# Mutating a minibinder against a barstar domain-containing protein

The target is a barstar (barnase inhibitor) domain-containing protein from Nocardiaceae.

Target sequence: MSDSSTVSVAQWLDPSSDVASVALQSDPAVADDLARELRGENFVVRVVRGENMRTTVQVFDEFAAAFQFPSYFGRNKDAFDDVMRDLDDVLGLGAGYVIVIRGAGSLLSEQQDQLEWFRETMDFYTEEWEPVVFRTVYQFGAEDLTAHGEDLVELDYPGTTPLH

Starting binder: SDYKRLVREIIELLQQSPDIDVEKVKEKIEEVLEKLKKIGDNKKARRVLKWLLVFIMNNSEIDDAEEEIIKFIERQIEKIDEQ

Structure prediction before any mutation:
């Protein structure tokens, strides 16, 4: 049973899309290319690095740096939810928000029981921000996808290498 | 939710440029704001209005109908900010 399904960038970012989160199976540089392209299309794009997010506290620290969280940020899930609901006060409001998880194979690798929390939380923010577009892309190297992202829809983008 | 469907309808009306039904757009915006007021979510109301401004202003040329709608939205934001 192949669970490789694929969406284009346009389908994924459409405000009516049912697909909040996608996998990008590629070299990490392709995630940088995607971020650059989307910034050129008036999206507010933030890149966070999985190798810096092996624990939940590290997730909070990496996001705080990438999203310019206030200095009083409490480094806990409730504080995280508060600031992630308030992105437009600091980052402004473009066509939408795109979170690029570069090197997602390392995401929460030292707290794997928290991976479900992270994915559910990003999808919750997609619903919370509607109708403003909020989307998450998880970049995986080829050998990481089957272990970490096989349940995600794949993004069709130049430089990707489908597993199947 | 009811207001998300109304926002999609607003987007569809705005895409009828240059034949935008300005009064119908204003009515739909007011309906969105009324629904968001009922649930006490002024922050989301302000956010939706600002996002609609970004959506309209993303065009390189703004016609008279779009300019009128922009002014209407700006007035609605001011009303929220005065609360």
């Amino acid at each position: 049973m192949s669970d490789s399904s694929t969406v284009s960038v346009a389908q994924w970012l459409d405000p009516s899309s049912d697909v909040a989160s996608v996998a990008l199976q590629s070299d990490p540089a392709v995630a940088d290319d995607l971020a650059r392209e989307l910034r050129g299309e008036n999206f507010v794009v933030r890149v966070v690095r999985g190798e810096n997010m092996r624990t939940t506290v590290q997730v909070f620290d990496e996001f705080a740096a990438a999203f310019q969280f206030p200095s009083y940020f409490g480094r806990n899930k409730d504080a995280f939810d508060d600031v992630m609901r308030d992105l437009d006060d600091v980052l402004g409001l473009g066509a939408g928000y795109v979170i690029v998880i570069r090197g997602a194979g390392s995401l929460l690798s030292e707290q794997q029981d928290q991976l479900e929390w992270f994915r559910e939380t990003m999808d919750f923010y997609t619903e919370e921000w509607e109708p403003v577009v909020f989307r998450t892309v998880y970049q995986f190297g080829a050998e990481d996808l089957t272990a970490h992202g096989e349940d995600l829809v794949e993004l069709d983008y130049p430089g990707t290498t489908p597993l199947h | 939710s009811d207001y998300k469907r109304l926002v999609r309808e607003i987007i569809e009306l705005l895409q009828q440029s240059p034949d935008i039904d300005v009064e119908k757009v204003k009515e739909k915006i007011e309906e969105v704001l009324e629904k968001l007021k009922k649930i006490g979510d002024n922050k989301k109301a302000r956010r939706v209005l600002k996002w609609l401004l970004v959506f309209i202003m993303n065009n390189s040329e703004i016609d008279d109908a779009e300019e009128e709608i922009i002014k209407f939205i700006e007035r609605q934001i001011e009303k929220i900010d005065e609360q």

All structures and outcomes here are computed predictions, not measurements.

## Val7Leu

Val7Leu, compared with the starting binder, our reference, is predicted to reduce affinity sharply. Val7, in binder helix 1, packs against the target's loop residue Pro131. With leucine, no reliable complex emerges, suggesting little room for a longer side chain.

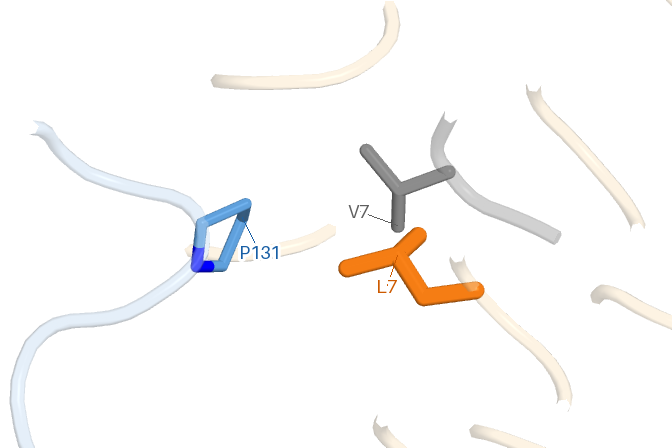
Val7Leu near target Pro131, with the old side chain gray, the new one orange and target residues blue. Dashes in these pictures mark polar contacts in a single prediction; the description keeps to bonds found in a majority of the models.

## Lys50Leu

For Lys50Leu, predicted affinity is flat. Either side chain at this helix 3 position only grazes target Leu93, which may explain the indifference. Binder Ile11 picks up a contact with target Pro15, without evident benefit.

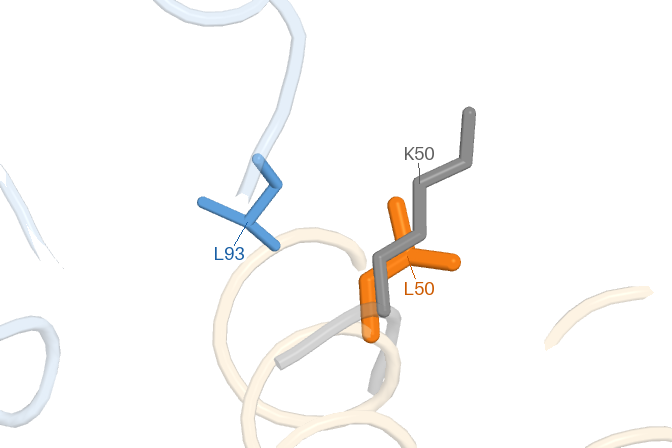
Lys50Leu beside target Leu93.

## Lys4Glu

The binder bearing Lys4Glu underperforms the reference in predicted binding. Lys4, in helix 1, packs against target Glu130 and forms a salt bridge with it. Glutamate keeps the packing but brings two negative charges together, the likely cost, even though the Ile11 contact appears again.

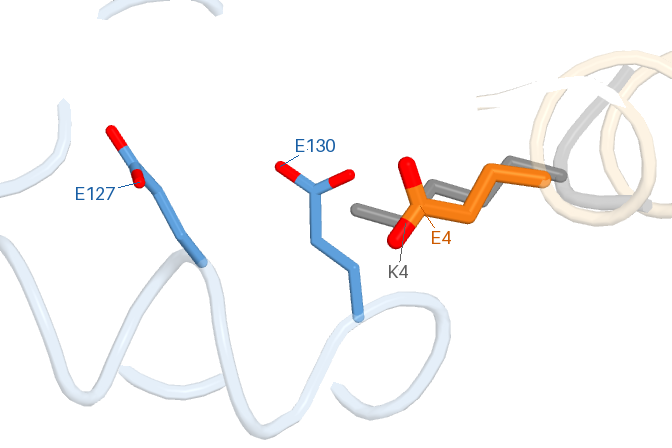
Lys4Glu with target Glu127 and Glu130.

## Arg47Lys

The outcome of Arg47Lys is a predicted loss of binding. From helix 3, Arg47 hydrogen-bonds to the target's Arg85 backbone, pairs with Asp88 and packs against Trp129 and Val132. Lysine keeps both polar contacts and adds a salt bridge to Asp86, but loses the packing. Arginine's broad, flat guanidinium group apparently offers more than charge.

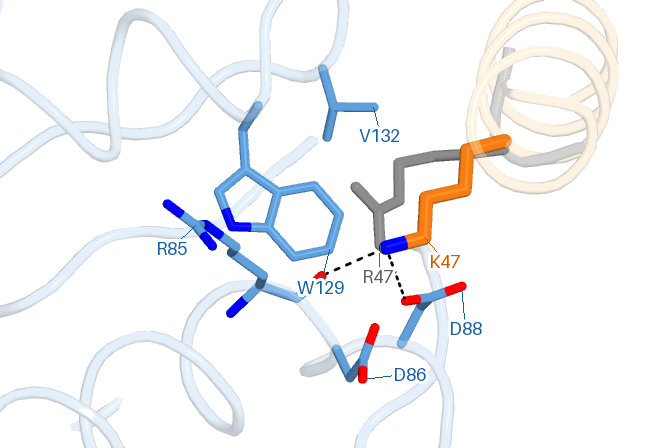
Arg47Lys among target Arg85, Asp86, Asp88, Trp129 and Val132.

## Lys43Tyr

Lys43Tyr is predicted to weaken binding severely relative to the reference. Lys43, in helix 3, forms a salt bridge with target Asp86, which neutral tyrosine cannot replace. The mutant has no dependable docking arrangement, suggesting that this charge pair helps position the binder.

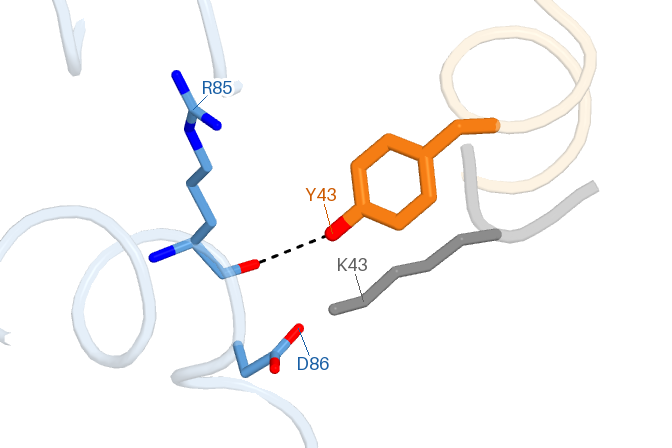
Lys43Tyr near target Arg85 and Asp86.

## Lys4His

With Lys4His, predicted affinity goes down. Histidine still packs against target Glu130, but a hydrogen bond replaces the salt bridge. Since this mostly neutral residue and glutamate both fall short, position 4 seems to need a positive charge.

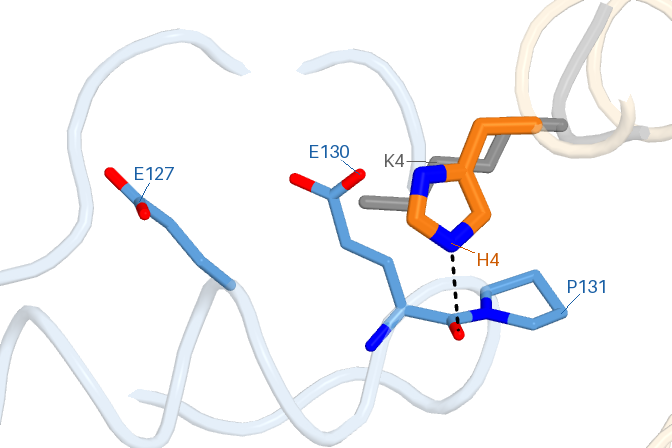
Lys4His with target Glu127, Glu130 and Pro131.

## Lys43Leu and Asn58His

The binder bearing Lys43Leu and Asn58His falls far below the reference in predicted binding. Leucine removes the charge facing target Asp86, while histidine replaces a helix 3 residue that only brushes target Asn42. No trustworthy complex results. This echoes Lys43Tyr, although the two mutations' effects cannot be separated.

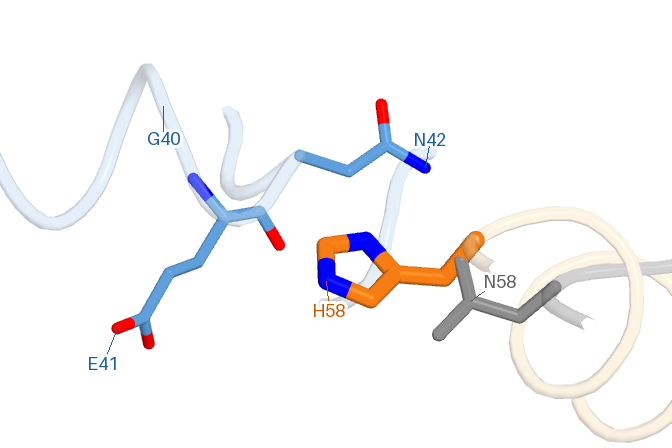
Asn58His near target Gly40, Glu41 and Asn42.

## Lys43Asp and Arg47His

The outcome of Lys43Asp with Arg47His is a large predicted loss of binding. The pair removes the positive partners of target Asp86 and Asp88 and introduces an acid. The binder's placement becomes uncertain, plausibly because it no longer complements this acidic patch.

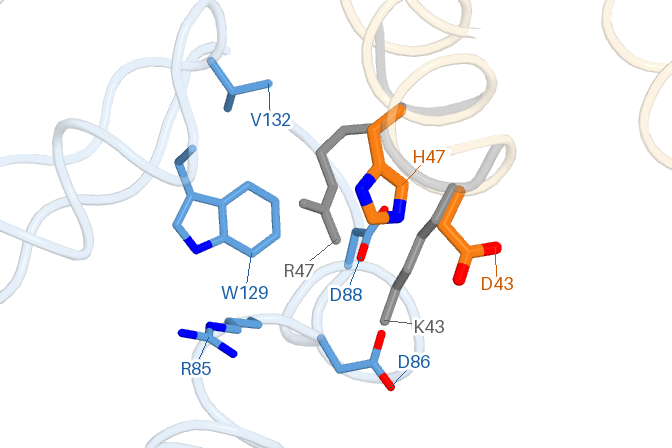
Lys43Asp and Arg47His, laid onto the earlier design's pose, with target Arg85, Asp86, Asp88, Trp129 and Val132.

## Leu13Glu and Trp51Tyr

Leu13Glu with Trp51Tyr, compared with the reference, is predicted to enhance affinity. Position 13, in helix 1, has no lasting target contact before or after. In helix 3, Trp51 packs against target Pro15, Pro131 and Val132 and hydrogen-bonds to the Ala95 backbone. Tyrosine keeps that bond and the Val132 contact, trading the prolines for packing on Ala95. Meanwhile, binder Arg8 gains contacts with target Pro15 and Ser16.

The smaller ring may let helix 1 settle against the target, but neither mutation is tested alone. Both enter the new reference.

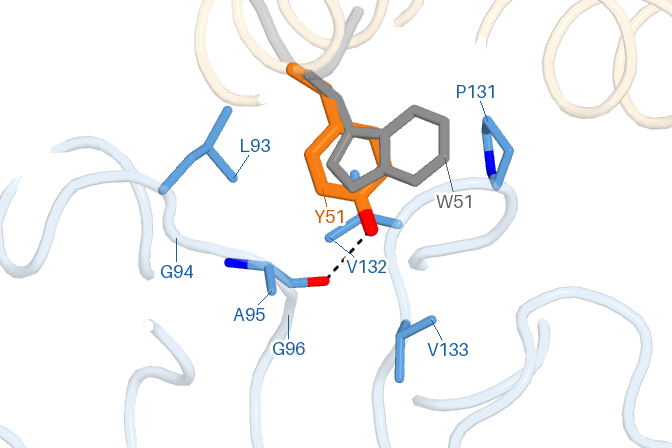
Trp51Tyr among target Leu93, Gly94, Ala95, Gly96, Pro131, Val132 and Val133.

## Arg8His and Asn58Tyr

For Arg8His with Asn58Tyr, predicted affinity holds level. In helix 1, His8 keeps target Pro15 but loses Ser16. Tyr58 exchanges the reference's hydrogen bond with target Asn42 for one with the Gly40 backbone, and packs against Glu41 and Asn42. The changes may cancel or may each matter little, and neither is kept.

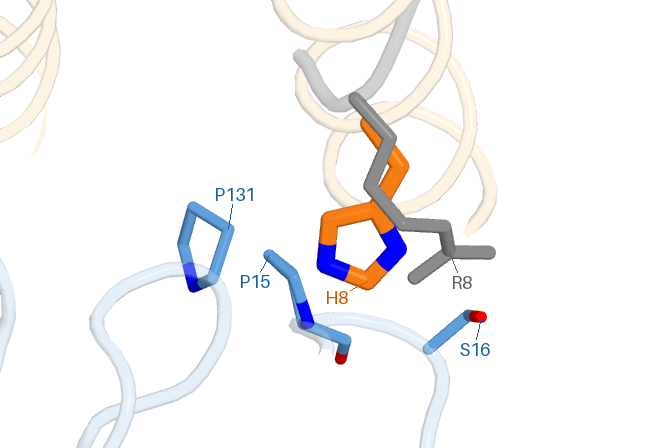
Arg8His with target Pro15, Ser16 and Pro131.

## Lys43Tyr and Arg47Tyr

The binder bearing Lys43Tyr and Arg47Tyr does far worse than the reference in predicted binding. Neither ring can form the salt bridges to target Asp86 and Asp88, and no convincing complex forms. Every mutant lacking Lys43 shares this result, so Tyr47's own contribution is unclear.

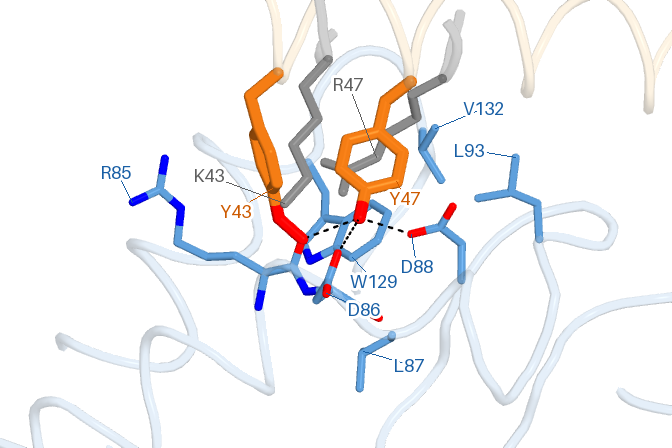
Lys43Tyr and Arg47Tyr with target Arg85, Asp86, Leu87, Asp88, Leu93, Trp129 and Val132.

## Gln76Asn

The outcome of Gln76Asn is a predicted loss of binding. Neither residue at this helix 4 position holds a target contact, though binder Arg8 loses its packing on target Pro15. Asparagine suits helices less well than glutamine, so the effect may be indirect, but the contacts leave the cause open.

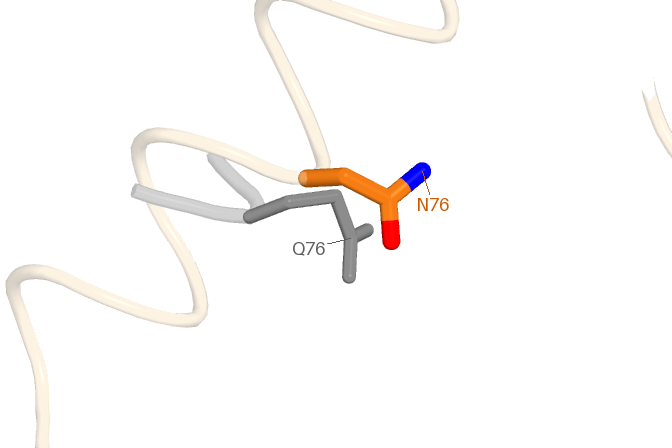
Gln76Asn, with no target residue close enough to draw.

## Arg8Tyr

Arg8Tyr is predicted to raise affinity above that of the reference. Tyrosine retains arginine's packing against target Pro15 and Ser16, reaches Pro131 and hydrogen-bonds to the Pro15 backbone. Aromatic rings pack well against proline, and spanning two target loops, which the smaller histidine does not do, probably helps. This mutant becomes the reference.

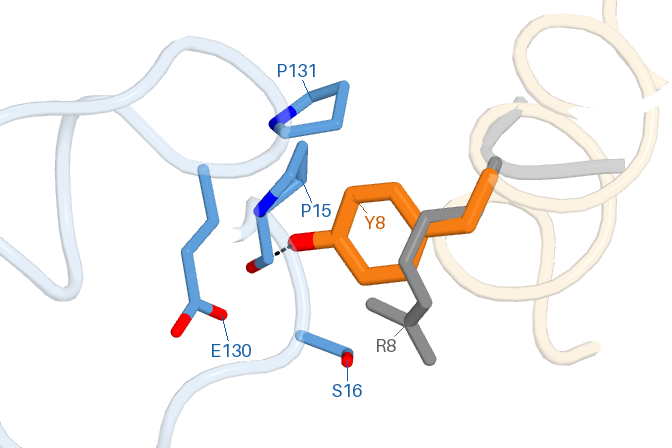
Arg8Tyr with target Pro15, Ser16, Glu130 and Pro131.

## Phe55Leu

With Phe55Leu, predicted affinity goes up. Both side chains at this helix 3 position merely skim target Ala95, so direct contact does not explain the gain. Elsewhere, binder Ile11 packs against target Pro15, and binder Arg47 adds a salt bridge to target Asp86. A smaller residue may let the helices seat better. Leu55 joins the reference.

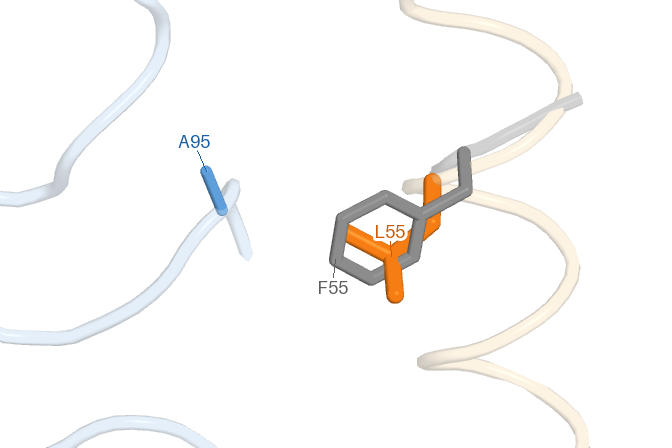
Phe55Leu beside target Ala95.

## Lys35Ile

The binder bearing Lys35Ile matches the reference in predicted binding. Neither residue at this helix 2 position keeps contact with the target. Binder Asn58 gains a hydrogen bond to target Asn42 without a clear effect, and Lys35 stays.

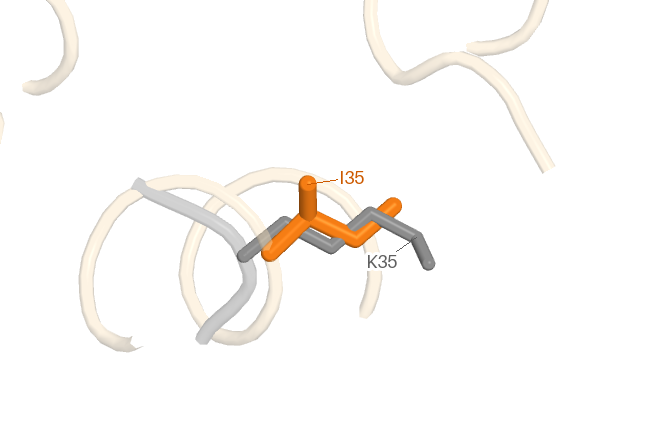
Lys35Ile, with no target residue within drawing range.

## The resulting binder

The best design carries Arg8Tyr, Leu13Glu, Trp51Tyr and Phe55Leu. Its interface is modelled with confidence, and it is predicted to bind far better than the starting binder.

Final sequence: SDYKRLVYEIIEELQQSPDIDVEKVKEKIEEVLEKLKKIGDNKKARRVLKYLLVLIMNNSEIDDAEEEIIKFIERQIEKIDEQ

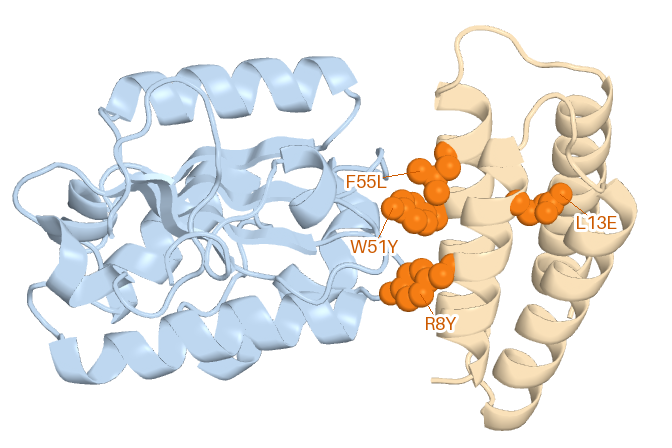
The final complex, with the target pale blue, the binder pale orange and side chains that differ from the start as orange spheres.

## What this target wants

The predictions favor positive charges on binder helices 1 and 3 facing the target's acids: Lys4 against Glu130, Lys43 against Asp86, and Arg47 against Asp86 and Asp88. Arginine is preferred at 47, where it also packs against target Trp129 and Val132.

Against the target's loops, the favored design combines aliphatic packing with aromatic hydrogen-bond donors. Binder Val7 and Val48 meet Pro131, Ile11 meets Pro15, and Val54 meets Leu93 and Gly94. Binder Tyr8 spans Pro15 and Pro131, while Tyr51, tested only alongside Glu13, bonds to the backbone of Ala95 and Val133. Leucine is favored over phenylalanine at binder position 55.

The predictions argue against leucine at binder position 7, losing the positive charge at 4 or 43, and replacing Arg47, even with lysine. Positions 35 and 50 tolerate the hydrophobic residues tried, but Gln76Asn cautions that even a mutation away from the interface can lower predicted affinity.